Interviewer: The target is an endonuclease/exonuclease/phosphatase family protein from Flavobacteriales, possibly one domain of it: MKLATLNINWANKSKSKNHCLKIEKFLNAQDFHFLILTEAINLDLPNFPFKYLSEQIPENIRYENLNYPEYLKGEKAYRTIIYSKFPSVKKHHVIDGKTSLAQEFETEIGNIIIYTTIIGT

The starting design is a 91-residue minibinder: MDDDLLARAVAPDLPDDPIFRIAVPGDDGRRAPVPVDVATAEEADEFLRRRLRDRRGSFVIVIVRRRDGSIRRLALPFAGSDGRLRVFELA

This is the structural model for those sequences.
Amino acid sequence: MKLATLNINWANKSKSKNHCLKIEKFLNAQDFHFLILTEAINLDLPNFPFKYLSEQIPENIRYENLNYPEYLKGEKAYRTIIYSKFPSVKKHHVIDGKTSLAQEFETEIGNIIIYTTIIGT
Amino acid sequence: MDDDLLARAVAPDLPDDPIFRIAVPGDDGRRAPVPVDVATAEEADEFLRRRLRDRRGSFVIVIVRRRDGSIRRLALPFAGSDGRLRVFELA
């Protein structure tokens, strides 16, 4: 099984809409079972039919992040997202749903709990 | 089978397009998964907050409950600010 992680940090990594679309196309084409994004927007990844989001980042917190690219104006932001080829069988409790996400999956190698977070923000 | 090889870092096959050197850089394979002693999402959160209080970053912990009843607990190396794509193979 393949699990991939990426802090996409769209404010620093995607320079234009064309760059974002190329990243989406590349990630969507990969043979990953799980893709975990942090500092994310909700990418269009139809080859990952299941998607689990942390709580949306409130706009008042976003003003402290002056690096938002213009082409992302109006996009919803999330500290972390799990894209999956499989449905979750259980959402686990996390202390802070704005920064963290935990989902359990049944797989050929057993049950997998994926915990993802951003710390220090 | 060597249990220390439950998860291994795999180098991604990135296109030659310069965008992937800036926006989605590949993993050079320098960071291996690290075993951790946590069994729940709450324990994982507490473990990371205690160990990484003064650090910023993105972190992933994977807890695998195998069908034979064995449990594997892994902290995946996830440098939150470096923006590298990291791929791990789980067995």
């Amino acid at each position: 099984m393949k699990l991939a992680t990426l802090n996409i940090n769209w404010a620093n990594k995607s320079k234009s809409k064309n760059h974002c679309l190329k990243i989406e196309k590349f990630l969507n084409a990969q043979d990953f079972h799980f893709l975990i994004l942090t500092e994310a927007i909700n990418l269009d990844l139809p080859n990952f039919p299941f998607k689990y989001l942390s709580e949306q980042i409130p706009e008042n917190i976003r003003y402290e992040n002056l690096n938002y690219p213009e082409y992302l104006k109006g996009e919803k932001a999330y500290r972390t997202i799990i894209y999956s080829k499989f449905p979750s069988v259980k959402k686990h409790h996390v202390i802070d749903g704005k920064t963290s996400l935990a989902q359990e999956f049944e797989t050929e190698i057993g049950n997998i709990i994926i915990y993802t977070t951003i710390i220090g923000t | 089978m060597d249990d220390d090889l439950l998860a291994r870092a795999v180098a991604p096959d990135l296109p030659d397009d310069p965008i992937f050197r800036i926006a989605v850089p590949g993993d050079d394979g320098r960071r291996a998964p690290v075993p951790v002693d946590v069994a729940t999402a709450e324990e994982a959160d507490e473990f990371l907050r205690r160990r990484l209080r003064d650090r910023r970053g993105s972190f992933v912990i994977v807890i695998v409950r195998r069908r034979d009843g064995s449990i594997r607990r892994l902290a995946l190396p996830f440098a939150g600010s470096d923006g590298r794509l990291r791929v791990f193979e789980l067995a």

Where do they meet?

Designer: Binder strand 3 pairs with the target's backbone from N111 to I119, and strand 5 pairs with target L3 and T5. Binder helix 2 lies against target I95 and Y115, while strand 1 and the preceding loop reach target K22 and F26. All structures and binding effects here come from computation, not measurement. Each design is compared with the parent sequence, which is replaced only when something beats it.

Interviewer: Would you expect D45→N + R84→E to help the binder engage the target?

Designer: No, it should hinder engagement. In helix 2, N45 keeps the aspartate's hydrogen bond to target Y115, and loop position 84 only grazes the target either way. Binder S58 loses its hydrogen bonds to target N7 and T38, but the cause of the decline is unclear.

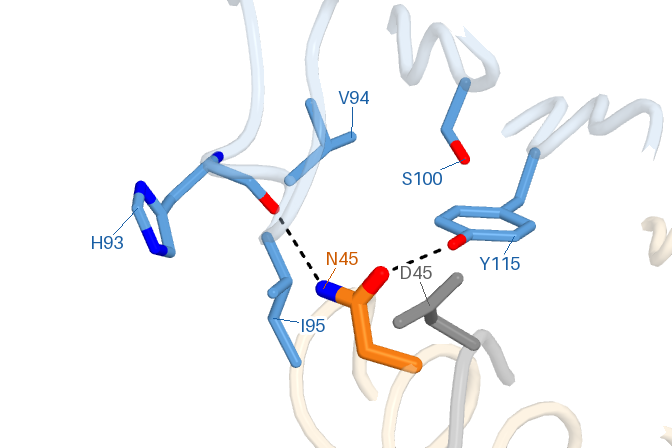
D45→N near target H93, I95 and Y115, with the old side chain gray, the new one orange and target residues blue. The close-ups each come from a single predicted structure, whose polar contacts are dashed; the discussion ignores those that don't recur across predictions.

Interviewer: Does V60→A + L85→K improve binding?

Designer: No, predicted binding is neither better nor worse. The smaller A60 in strand 3 gives up target I36, and loop residue K85 loses the leucine's contacts with target L6 and F26. Binder F78 picks up I36, which may compensate.

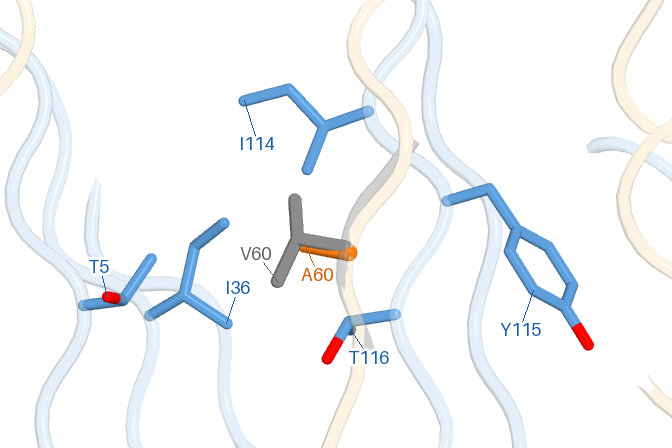
V60→A near target T5, I36 and T116.

Interviewer: Is E42→N + A44→G likely to hurt the interaction?

Designer: Yes, it is predicted to hurt. Position 42 makes little contact before or after, but G44 lacks the methyl group that rested on target Y115. Glycine may also loosen helix 2.

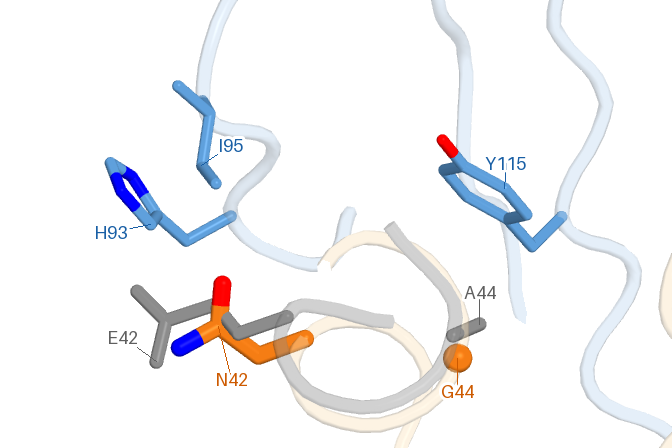
E42→N + A44→G near target H93, I95 and Y115.

Interviewer: What happens to binding with D45→Y + V62→W + D82→Q?

Designer: Predicted binding falls sharply, and the binder shifts position. Y45 leaves target I95 and Y115 for I119, the bulky W62 in strand 3 meets target L3, and loop residue Q82 trades a backbone hydrogen bond to target K13 for contact with N9. The two large rings may not fit the original arrangement.

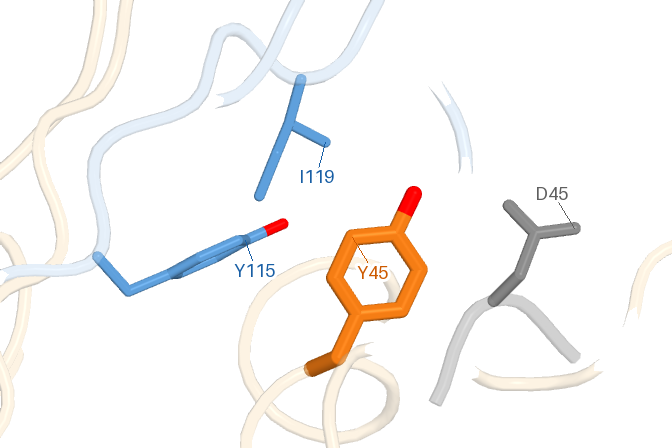
D45→Y with target Y115 and I119, the old binder overlaid on the new pose.

Interviewer: Would you expect F20→Y + A44→R to help?

Designer: No, it should greatly hinder engagement. Y20 in strand 1 loses target F26, and R44 loses target Y115. Both mutations add polarity where a nonpolar side chain met an aromatic ring, and either could be responsible.

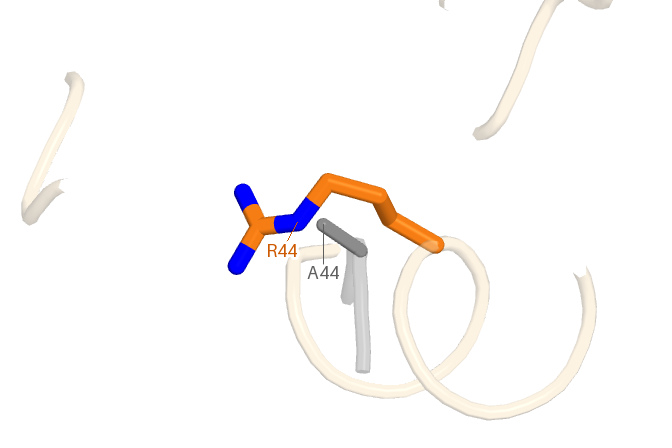
A44→R with the old binder overlaid on the new pose and no target residue near enough to draw.

Interviewer: Is D45→L + V62→L an improvement?

Designer: No, the prediction is a large regression. L45 still touches target Y115 but cannot hydrogen-bond to it, and loses target I95. L62 reaches target L3, though leucine generally suits a strand less well than valine.

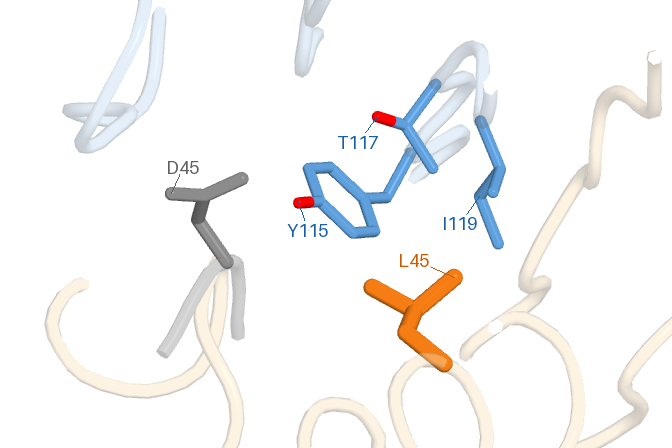
D45→L with target Y115, T117 and I119, the old binder overlaid on the new pose.

Interviewer: Is G57→A + I61→P + R86→Y likely to hurt?

Designer: Yes, it likely weakens the modelled interaction. The three positions keep their backbone bonds to target I119, Y115 and T5, respectively, so their contacts don't explain it. Proline has no backbone NH to donate and may strain strand 3.

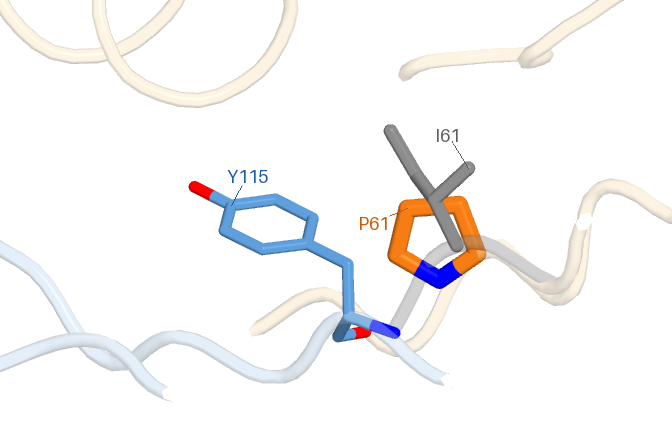
I61→P beside target Y115.

Interviewer: What happens with L14→K + A44→V + D45→Q?

Designer: Predicted binding goes down. Loop residue K14 loses target F26, while V44 stays on target Y115. Q45 gains hydrogen bonds to target S100 and the I95 backbone but drops the one to Y115. Extra hydrogen bonds need not make a better design.

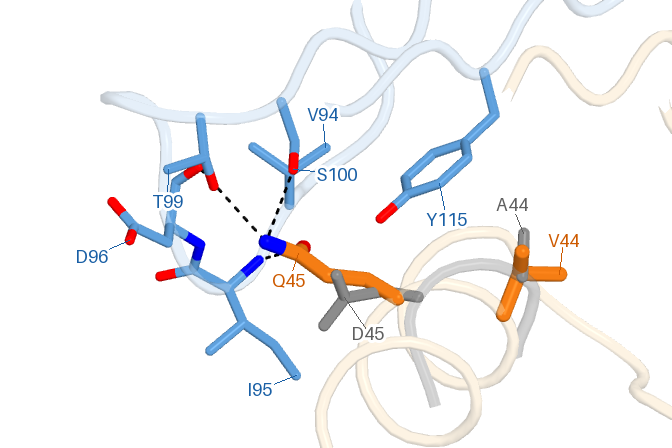
D45→Q + A44→V near target I95, S100 and Y115.

Interviewer: Would you expect L14→Y + D45→L + V64→Q to help?

Designer: No, it should hinder engagement. Y14 leaves target F26, and L45 again forfeits the hydrogen bond to target Y115. In strand 3, Q64 bonds to the backbone of target I109 instead of nestling against it, putting a polar group in a greasy spot.

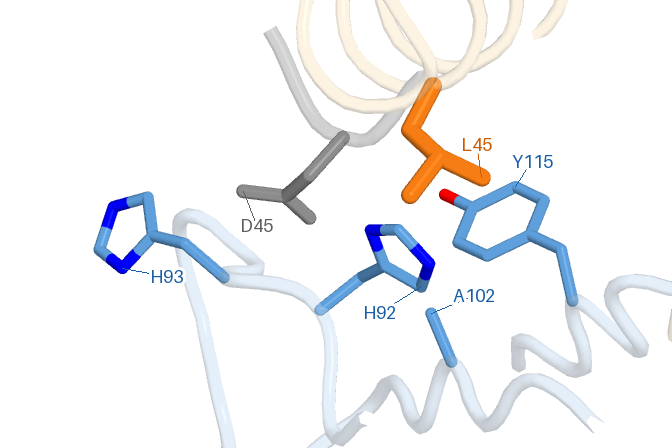
D45→L with target H92 and Y115, the old binder overlaid on the new pose.

Interviewer: Does R86→Y + L90→A improve binding?

Designer: No, a regression is predicted. Both positions keep their backbone bonds, to target T5 and M1, but A90 no longer reaches target L3. That lost hydrophobic contact near the binder's end is a plausible cause, though Y86 may contribute.

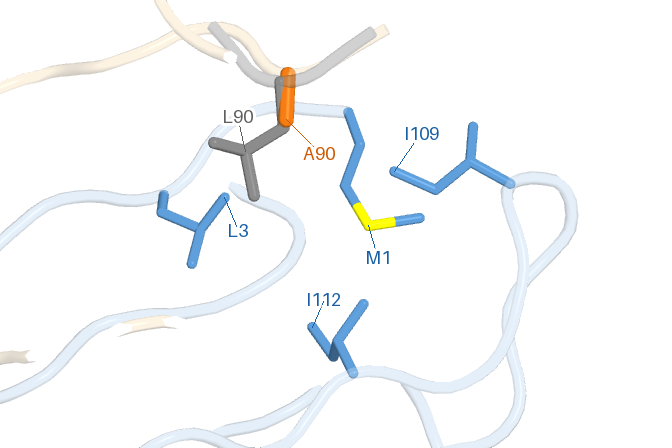
L90→A near target M1, L3 and I112.

Interviewer: Is A23→P + I63→T + R67→K likely to hurt?

Designer: No, it should actually help, and this design becomes the parent sequence. Loop residue K67 lies against target E108 and bonds to its backbone, where arginine only brushed past. T63 keeps the backbone bond to target I113. Binder P23 loses the alanine's contact with target I23, and the preceding loop releases target K22 and F26. Binder I19 and F20 now settle on target I113, with F20 also reaching Y115. No single mutation can take the credit.

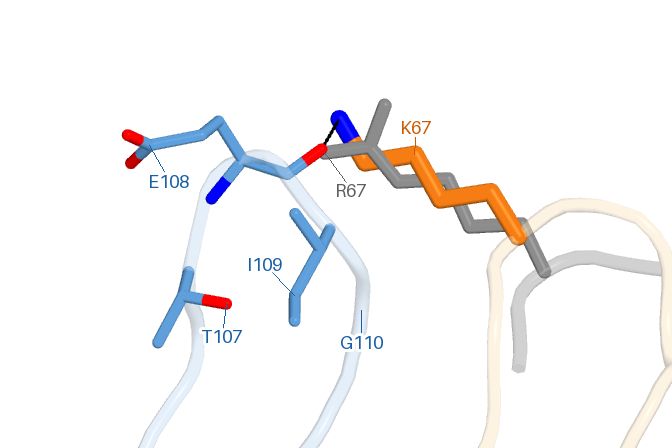
R67→K beside target T107, E108, I109 and G110.

Interviewer: What happens with L14→P + I61→A?

Designer: Predicted binding goes up, so both mutations join the parent sequence. Position 14 has no lasting target contact before or after. A61 keeps both its backbone bond and its packing with target Y115, while binder F59 gains contact with that ring and binder S58 bonds to target T38. The smaller side chain may let its neighbors settle closer.

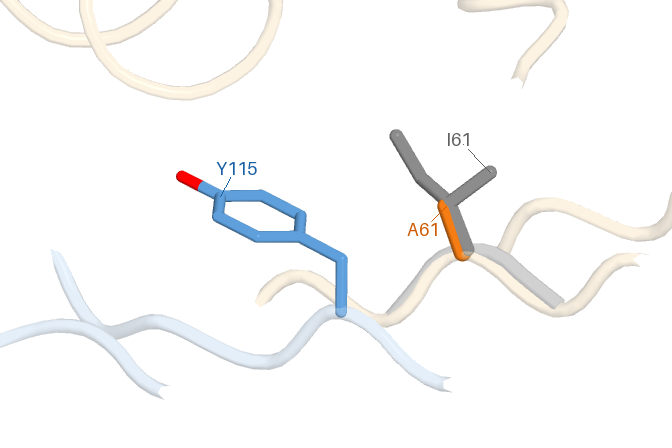
I61→A beside target Y115.

Interviewer: Would you expect G83→E + V87→E + F88→Y to help?

Designer: No, predicted engagement seems unaffected. Loop residue E83 adds a hydrogen bond to target N9 and a salt bridge with K15. In strand 5, E87 keeps target F32 but loses K2, and Y88 retains the backbone bond to target L3. Binder V60 and V62 lose target T5 and L3, perhaps cancelling the gains.

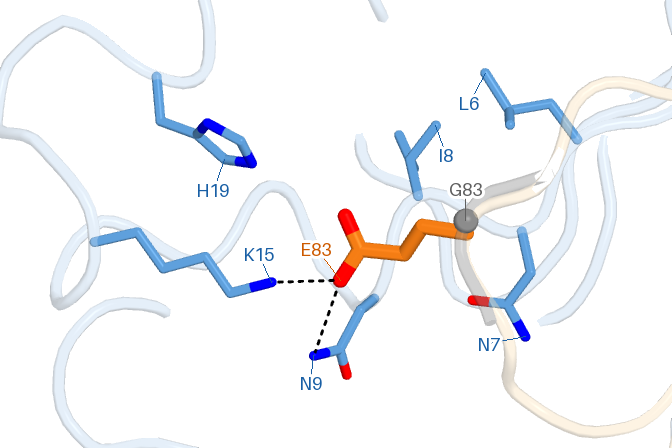
G83→E near target N7, N9 and K15.

Interviewer: Is G57→A + T63→I + K67→R an improvement?

Designer: No, it is a predicted regression. A57 adds packing against target I119, but R67 loses the lysine's hold on target E108. Although I63 keeps its backbone bond, binder I19 and F20 come away from target I113, and F20 from Y115.

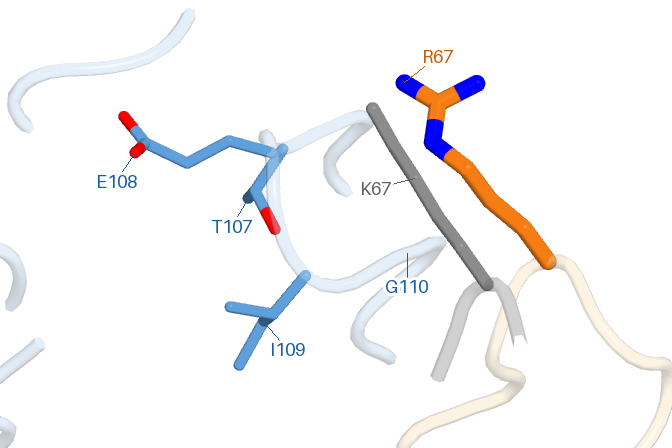
K67→R near target T107 and E108.

Interviewer: Is T63→I + A91→R likely to hurt?

Designer: Yes, the predicted loss is large. The terminal residue 91 hardly meets the target in either form. I63 still pairs with target I113, yet the same I19 and F20 contacts disappear, this time with K67 retained. That points toward position 63.

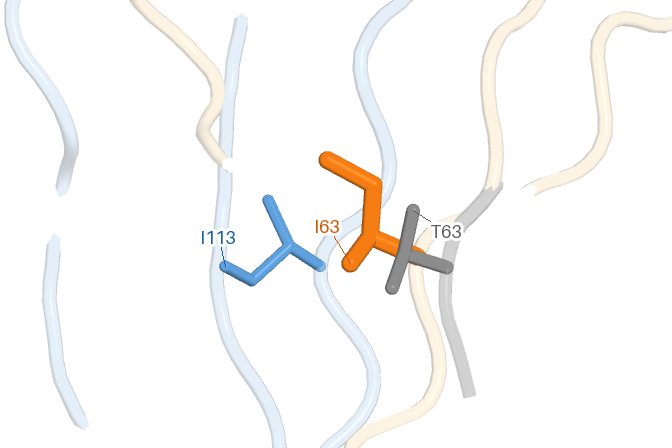
T63→I beside target I113.

Interviewer: What happens with V62→L + V64→A + F88→W?

Designer: Predicted binding drops steeply. L62 keeps target I114 but loses L3, and A64 gives up its packing against target I109 and I112. W88 keeps its backbone bond to L3, while binder L90 loses target F34 and I112. The hydrophobic cluster between the chains seems to loosen.

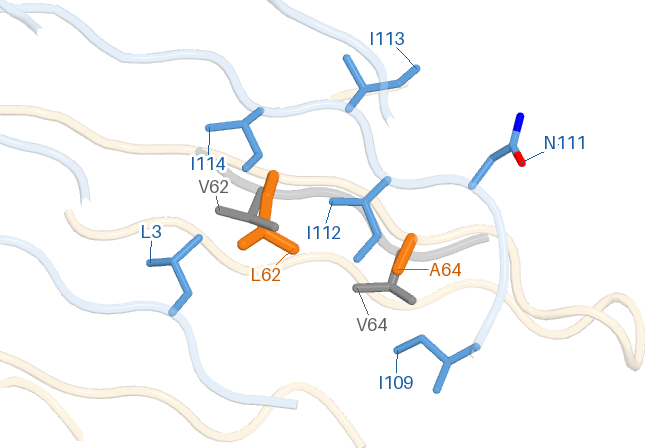
V62→L + V64→A near target L3, I109, I112 and I114.

Interviewer: Would you expect T63→I + F78→R to help?

Designer: No, it should hinder engagement severely. In strand 4, F78 only skimmed target I119, and R78 makes no lasting contact, though its charge could disturb the binder's own packing. I63 keeps its backbone bond, but once more binder I19 and F20 leave target I113. The smaller threonine may leave them room there.

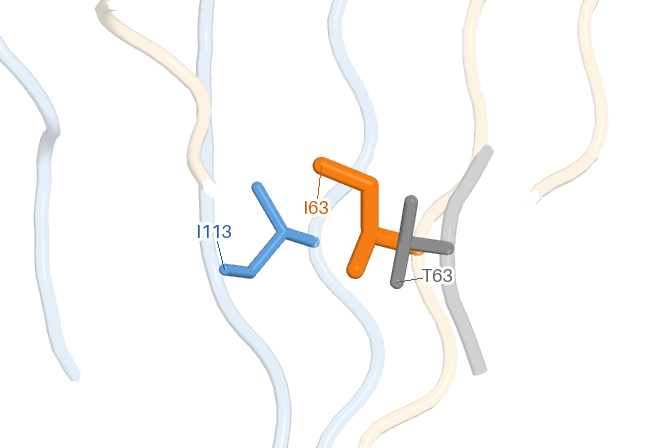
T63→I next to target I113.

Interviewer: Does G80→R + G83→T improve binding?

Designer: No, predicted binding is about the same. Both loop glycines had little contact. R80 now forms a salt bridge with target E39 and touches I118, and both new residues engage target N7. Binder S58 loses target T38 and binder F59 loses Y115, which may offset this.

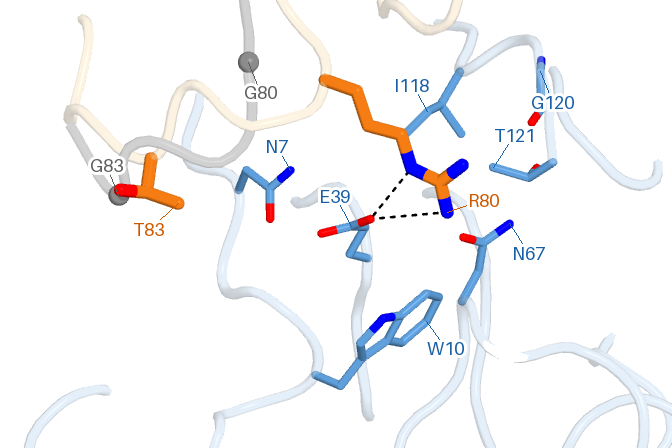
G80→R + G83→T near target N7, E39 and I118.

Interviewer: Which design comes out best overall?

Designer: The one carrying L14→P + A23→P + I61→A + I63→T + R67→K. It is predicted to bind far better than the start, with a confidently modelled interface: MDDDLLARAVAPDPPDDPIFRIPVPGDDGRRAPVPVDVATAEEADEFLRRRLRDRRGSFVAVTVRRKDGSIRRLALPFAGSDGRLRVFELA

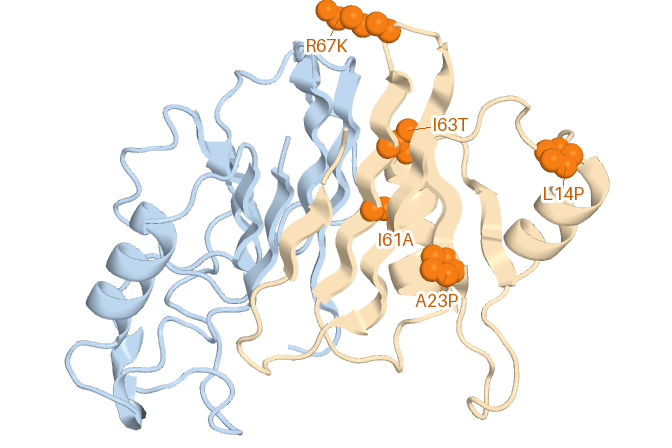
The final complex, with the target pale blue, the binder pale orange and side chains changed from the start as orange spheres.

Interviewer: What does this target want from a binder?

Designer: The predictions favor backbone pairing on two fronts: binder 57 to 65 along target N111 to I119, and binder 86 to 90 along target M1 to T5. They favor hydrophobic V62, V64 and L90 against target L3, I109, I112 and I114. Around target I113 and Y115, they favor compact A61 and T63, with binder I19, F20 and F59 packing alongside. Helix 2 does best with A44 and with D45, which hydrogen-bonds to target Y115 and S100, and binder K67 suits target E108.

They disfavor replacing D45, enlarging V62, shrinking V64 or L90, and putting proline at 61 or isoleucine back at 63. New salt bridges from binder 80 or 83 bring no net predicted gain. Because mutations always come in groups here, each single-position preference remains an inference.